# Side-chain replacements in a nanobody against an SH3b domain-containing protein

The target is an SH3b domain-containing protein from Alphaproteobacteria.

Target sequence: MLIAVFMAISVALPSKNGVAASSDVPRFVSLSSDKVNVRVGPGKRYPISWVYVRSGWPVEVIAEYERWRQIRDVEGATGWIHTNLLSNRRTILITNKQRPVYEEADGDSPVILLVDPGVQGKLLECNGFWCEVEIAGNKGWLKAAHFYGVFENEKIR

Starting nanobody, numbered sequentially rather than by an antibody scheme: QVQLVESGGGLVRPGGSLRLSCAASGSIDGIISLGWYRQAPGKQRELVARIFFFSPNKYADSVKGRFTISRDNAKNAVYLQMNSLKPEDTAVYYCNAQVHGLGPKEYWGQGTQVTVSS

Predicted complex (target, then binder):
Amino acid sequence: MLIAVFMAISVALPSKNGVAASSDVPRFVSLSSDKVNVRVGPGKRYPISWVYVRSGWPVEVIAEYERWRQIRDVEGATGWIHTNLLSNRRTILITNKQRPVYEEADGDSPVILLVDPGVQGKLLECNGFWCEVEIAGNKGWLKAAHFYGVFENEKIR
Amino acid sequence: QVQLVESGGGLVRPGGSLRLSCAASGSIDGIISLGWYRQAPGKQRELVARIFFFSPNKYADSVKGRFTISRDNAKNAVYLQMNSLKPEDTAVYYCNAQVHGLGPKEYWGQGTQVTVSS
Repeated sequence: MLIAVFMAISVALPSKNGVAASSDVPRFVSLSSDKVNVRVGPGKRYPISWVYVRSGWPVEVIAEYERWRQIRDVEGATGWIHTNLLSNRRTILITNKQRPVYEEADGDSPVILLVDPGVQGKLLECNGFWCEVEIAGNKGWLKAAHFYGVFENEKIR
Repeated sequence: QVQLVESGGGLVRPGGSLRLSCAASGSIDGIISLGWYRQAPGKQRELVARIFFFSPNKYADSVKGRFTISRDNAKNAVYLQMNSLKPEDTAVYYCNAQVHGLGPKEYWGQGTQVTVSS
């Protein structure tokens, strides 16, 4: 049962007990630029490993050093990004296959959009299993399992 | 209980080809990557190939140019086309899914035998 998976008990600071020394990690953030260098270490002296080219892409911060953040992305890649290139705005990323967005937090409510994998949205609210999102100016509800950008059973708002 | 089910294994001569398939017996939400691993007798399980949604596919050095991983997202299925097979490719091949969301973060199949022998 997912209750044993911490439930993000410290919602802003999930799974931080024996795992995290810092009170704020892991946490979701988003890329704030259309060009974000990801470096092998926390500093401009370290080589760039790859570059993100999508503003709004969600990533987890898993470590901090000065003004640098170690992130982990949806596919498990890790690297260091300067805080100027990150935003605390929460976003989501549709994963795997086309997903329905519902009018209510209820799978029996009308579907208002069908969205493809790779589509981004704003994260507005979560009640654990359902999150309200905004995609292309349309607000609606997604099942948390259908996107990346939230912790298990996370409550927001 | 959802299971990954492999098929397409068998006995083949060196230089031959096989196509492995893997599909879930039920619904798996939140798949972020799919892969094939193999384990020969007395050896550790090793990655053969992994397909991502947003990143390039990865292959073990020993299979590059010979094996191709592909997926069908609508069916949550993954395939491994194995060409130019060699005796050292003999192993049990396992399908793997990495997932996000509630429940298990990773699923394994039970394996399918591939034997390359004259």

All structures and outcomes here are computed predictions, with no binding measurements behind them.

## Trial 1: F54->L

In the starting design, the first reference, CDR2 residue F54 lies against target W57, V74, E75, L93 and G118, and hydrogen-bonds to E75 through its backbone. Predicted affinity class for F54->L: compromised. Leucine loses V74 and E75, and the binder's D29 loses its salt bridge to target R99. The smaller side chain probably cannot span this largely hydrophobic patch, and the reference stands.

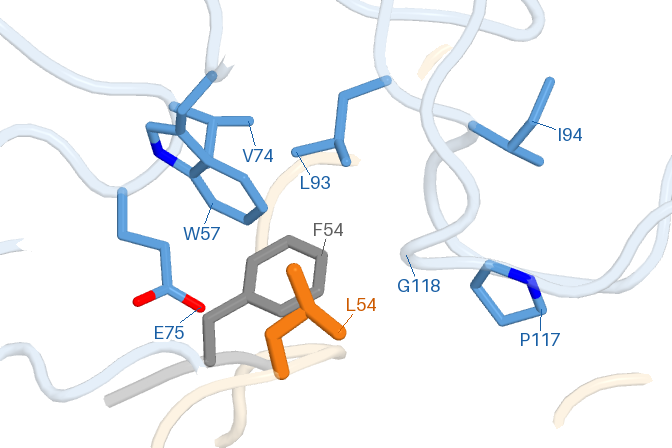
F54->L near target W57, V74, E75 and L93, with the old side chain gray, the new one orange and target residues blue. Here and below, any dashes link polar atoms that lie close in one sampled model; the description keeps to bonds found in a majority of the models.

## Trial 2: G101->H

G101, in CDR3, only grazes target E152. Expected effect on affinity, G101->H: essentially none. Histidine finds no lasting partner, and new CDR1 backbone hydrogen bonds may offset lost CDR3 contacts. The replacement is dropped.

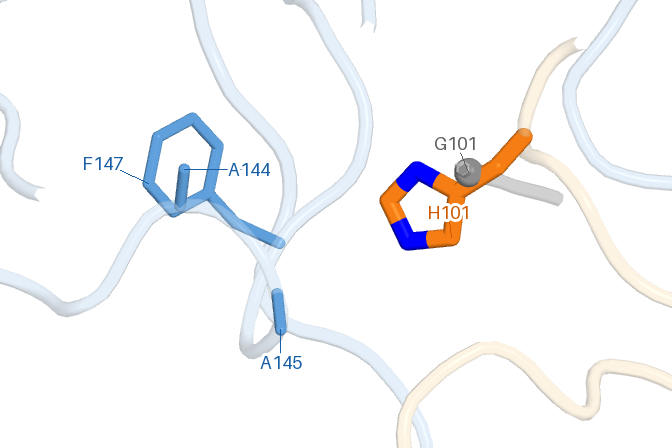
G101->H near target A144, A145 and F147, with the old binder superimposed on the new pose.

## Trial 3: L102->R

CDR3 residue L102 rests against target F129, E152 and N153. With L102->R, modelled binding stays put. Arginine still touches F129 and E152 but forms no salt bridge, so its charge apparently adds little. Leucine remains.

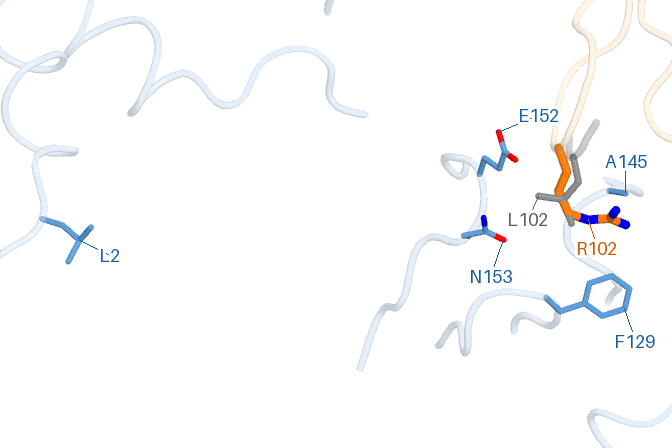
L102->R near target F129, E152 and N153.

## Trial 4: F52->S

F52, in CDR2, leans on target E75. Predicted affinity class for F52->S: improved. Serine hydrogen-bonds to E75, and the binder's I31 gains a backbone hydrogen bond with target N96, although binder F53 and F54 lose theirs to E75. A small hydroxyl donor probably suits the carboxylate better than a nonpolar ring. This design becomes the reference.

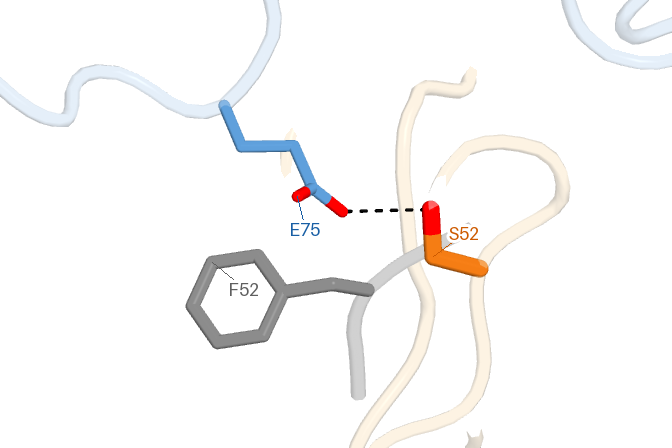
F52->S beside target E75.

## Trial 5: Q98->H

CDR3 residue Q98 touches target E75 and hydrogen-bonds to its backbone. Expected effect on affinity, Q98->H: detrimental. Histidine makes no stable contact, and the binder's H100 lets go of target T95. Giving up a working hydrogen bond is the likely cost, and the reference keeps glutamine.

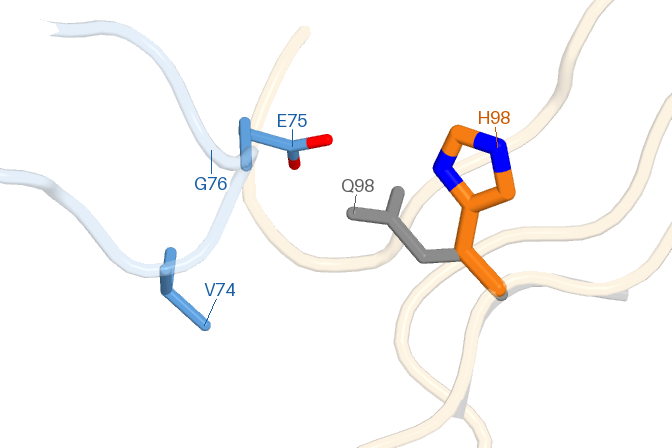
Q98->H near target V74, E75 and G76.

## Trial 6: I28->L, I32->L and S55->P

In CDR1, the I28 backbone hydrogen-bonds to target N96, while I32 contacts target V74 and E75. In CDR2, S55 hydrogen-bonds to E75. With these replacements, modelled binding falls sharply, and they are discarded.

The pose shifts: L28 keeps its bond, L32 meets target V74, T95 and Y148, and P55 has no steady partner. Proline cannot donate a hydrogen bond, which may contribute, but the individual effects are inseparable.

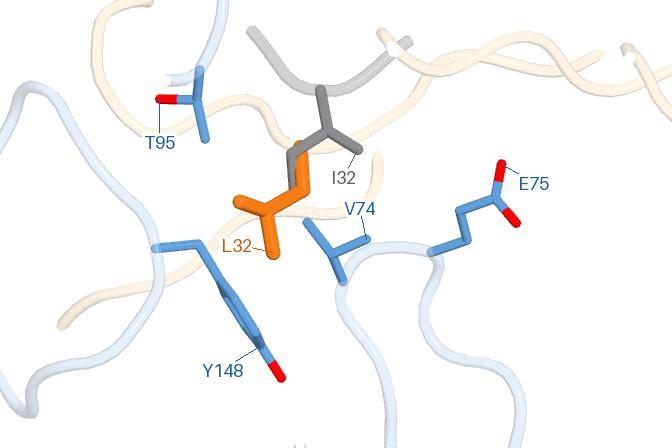
I32->L among target V74, E75, T95 and Y148.

## Trial 7: H100->Y, L102->S and P104->H

Within CDR3, H100 hydrogen-bonds to target T95 and touches F147, L102 touches target E152, and P104 has no regular partner. Predicted affinity class for the combination: improved. It becomes the reference.

In a shifted pose, Y100 lies against target Y148 and hydrogen-bonds to the V150 backbone, while S102 stays beside E152. H104 meets target R72 and bonds to the backbone of D73 and V74. These added anchors plausibly outweigh the loss of binder Q98's hydrogen bond to target E75, though no single replacement can be credited.

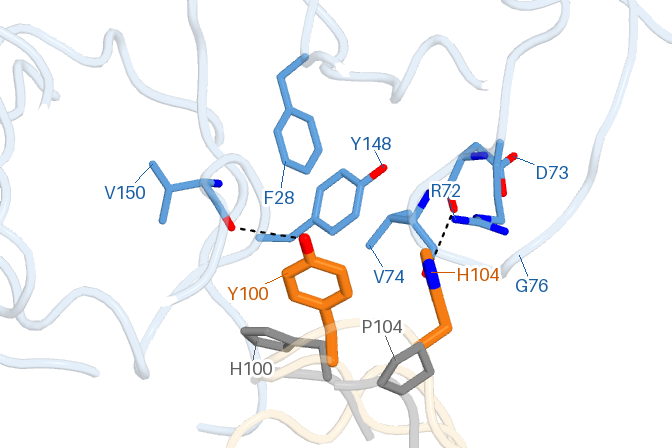
H100->Y and P104->H with target R72, D73, V74, Y148 and V150.

## Trial 8: I32->A, F54->L and H104->S

The binder's I32 and F54 both cover target V74, E75 and T95, with F54 extending to W57, L93 and G118. Binder H104 holds target R72 through V74. Expected effect on affinity: strongly detrimental. The model cannot place the binder reliably, so the new contacts are unknown. Shrinking these side chains together may remove too much contact surface, and none is adopted.

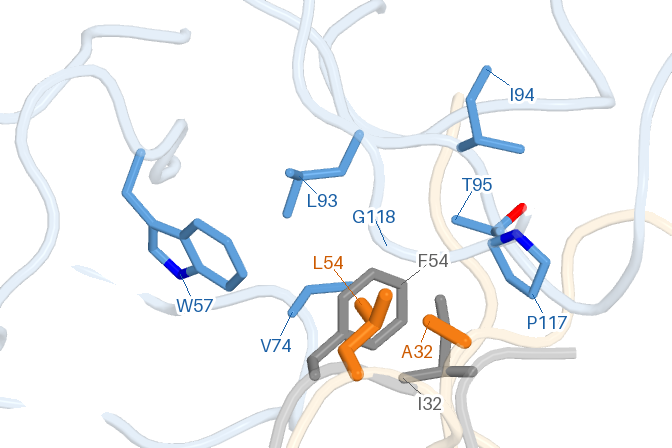
F54->L and I32->A near target W57, V74, L93 and T95.

## Trial 9: I31->Y, I32->F and S102->M

CDR1 residue I31 touches target N96 and shares a backbone hydrogen bond with it. Binder I32 contacts target V74, E75 and T95, and binder S102 touches target E152. What happens to predicted binding is that it drops steeply, leaving the reference in place. No dependable pose emerges. Adjacent aromatic rings might crowd CDR1, but there are no contacts to confirm this.

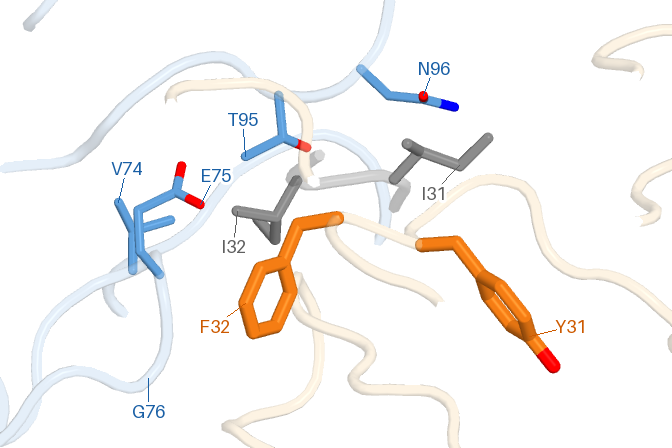
I31->Y and I32->F near target V74, E75, T95 and N96.

## Trial 10: F54->L

The binder's F54 now spans target W57, V74, E75, L93, T95 and G118. Predicted affinity class for F54->L: severely compromised. The pose moves, and leucine retains only W57, V74 and E75. As in trial 1, it seems too small for the whole patch, and phenylalanine stays.

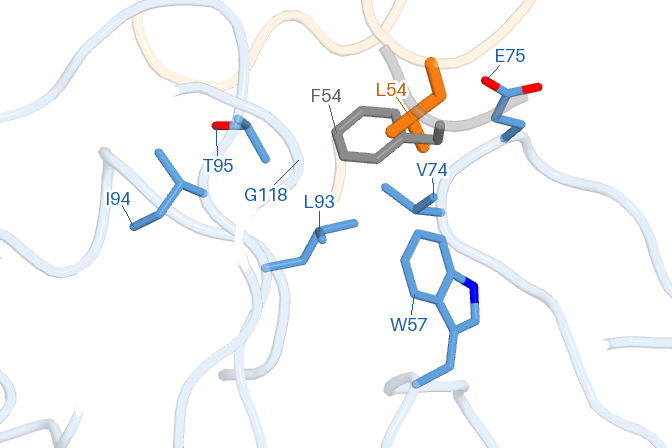
F54->L near target W57, V74, L93 and T95.

## Trial 11: Q98->H

Since the CDR3 replacements, the binder's Q98 merely brushes target E75. Expected effect on affinity, Q98->H: beneficial. Histidine settles against E75, while binder H104 trades its hydrogen bond to target V74 for close packing. The reversal from trial 5 probably reflects context, since glutamine no longer has a hydrogen bond to lose. This design is the new reference.

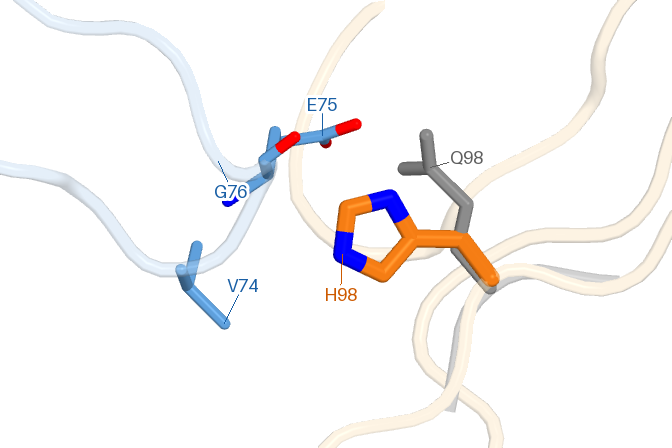
Q98->H beside target V74, E75 and G76.

## Trial 12: D29->R, I32->L and Y100->I

CDR1 residue D29 forms a salt bridge with target R99, touches H146, and makes backbone hydrogen bonds to T95 and R99. Binder I32 contacts target V74 and E75, and binder Y100 contacts target F28 and Y148. With this set, modelled binding goes far down, and it is not kept. The pose is too uncertain to interpret. A positive charge facing R99 is one suspect, though either of the other replacements could contribute.

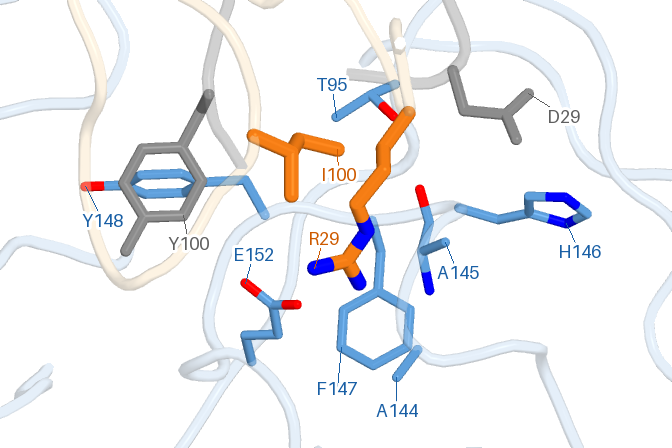
D29->R and Y100->I near target T95, H146 and Y148.

## Trial 13: S102->Y

The binder's S102 scarcely reaches target E152. Predicted affinity class for S102->Y: compromised. Tyrosine contacts target A144, F151 and E152 and hydrogen-bonds to the A145 backbone, but binder I28 and D29 lose their backbone hydrogen bonds. Accommodating the ring may disturb CDR1, although binder I31 gains hydrogen bonds there, so the explanation is incomplete. Serine remains.

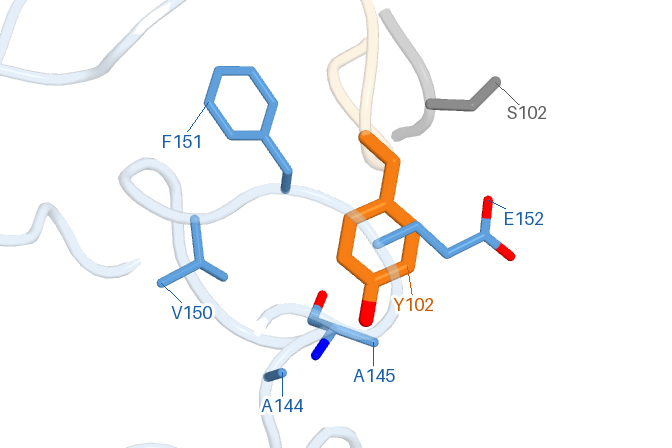
S102->Y against target A144, A145, F151 and E152.

## Trial 14: D29->M

The binder's D29 pairs with target R99 and also contacts T95 and H146. Expected effect on affinity, D29->M: strongly detrimental. No trustworthy pose is found. Neutral methionine cannot form the salt bridge, and together with trial 12 this suggests that the negative charge matters. The reference keeps aspartate.

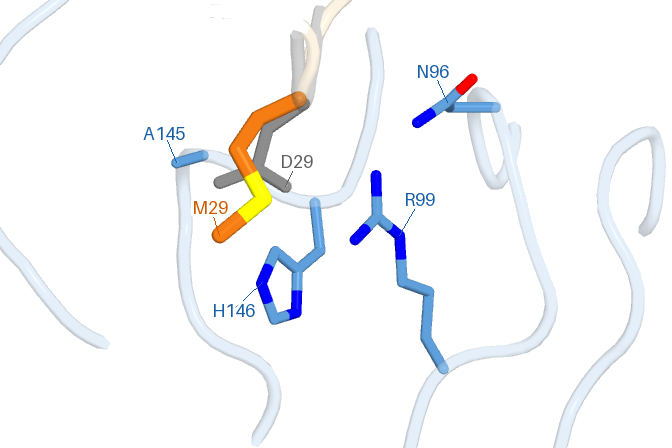
D29->M near target N96, R99 and H146.

## Trial 15: F54->L

With H98 now in the binder, F54 still covers target W57, V74, E75, L93, T95 and G118. With F54->L, predicted binding falls heavily. Leucine again loses L93, T95 and G118. The neighbouring binder residues I32 and F53 pick up some of these contacts but apparently cannot stand in for the ring. The reference is unchanged.

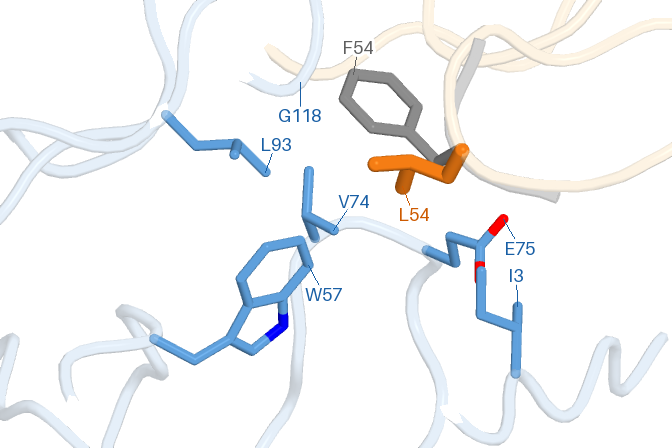
F54->L near target W57, V74 and L93, with the old binder superimposed on the new pose.

## Trial 16: I32->A

The binder's I32 sits against target V74 and E75. Predicted affinity class for I32->A: severely compromised. Alanine reaches only V74, while binder I31 loses target N96 and binder Y100 loses target F28. Isoleucine's branched bulk probably helps seat both CDR1 and CDR3, and it is retained.

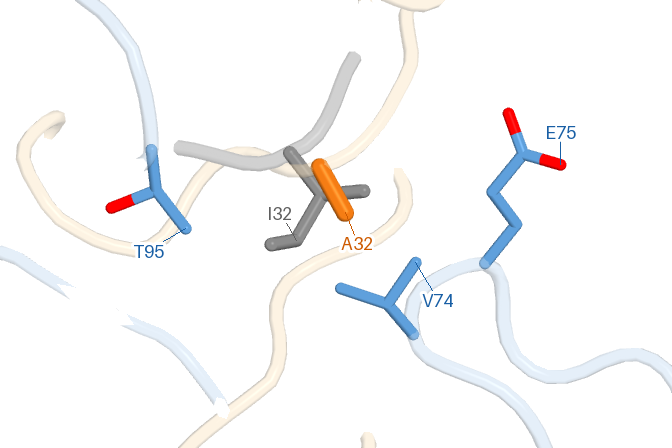
I32->A near target V74, E75 and T95.

## The resulting design

The best design is the reference from trial 11, carrying F52->S, Q98->H, H100->Y, L102->S and P104->H. Its predicted binding is far better than that of the start, and its interface is modelled with confidence.

Final sequence: QVQLVESGGGLVRPGGSLRLSCAASGSIDGIISLGWYRQAPGKQRELVARISFFSPNKYADSVKGRFTISRDNAKNAVYLQMNSLKPEDTAVYYCNAHVYGSGHKEYWGQGTQVTVSS

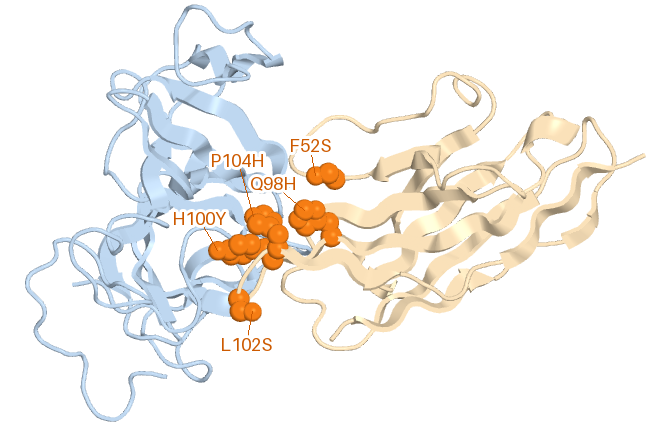
The final complex, with the target pale blue, the binder pale orange and the side chains that differ from the start as orange spheres.

## What the target wants from a binder

The predictions favor an aromatic ring at binder position 54, covering the target patch around W57, V74 and L93, with isoleucine at 32 against V74 and E75. They favor aspartate at 29, opposite target R99, supported by CDR1 contacts with target T95 and N96. Target E75 is best met by the small hydrogen-bond donors S52 and S55.

In CDR3, the favored combination places Y100 against target F28 and Y148 and H104 against target R72 and V74, with serine at 102. Histidine at 98 is predicted to help only with that remodelled loop.

The computed results argue against shrinking the side chains at 32 or 54, removing the negative charge at 29, or placing tyrosine at 102, where extra local contacts come at the expense of others across the interface.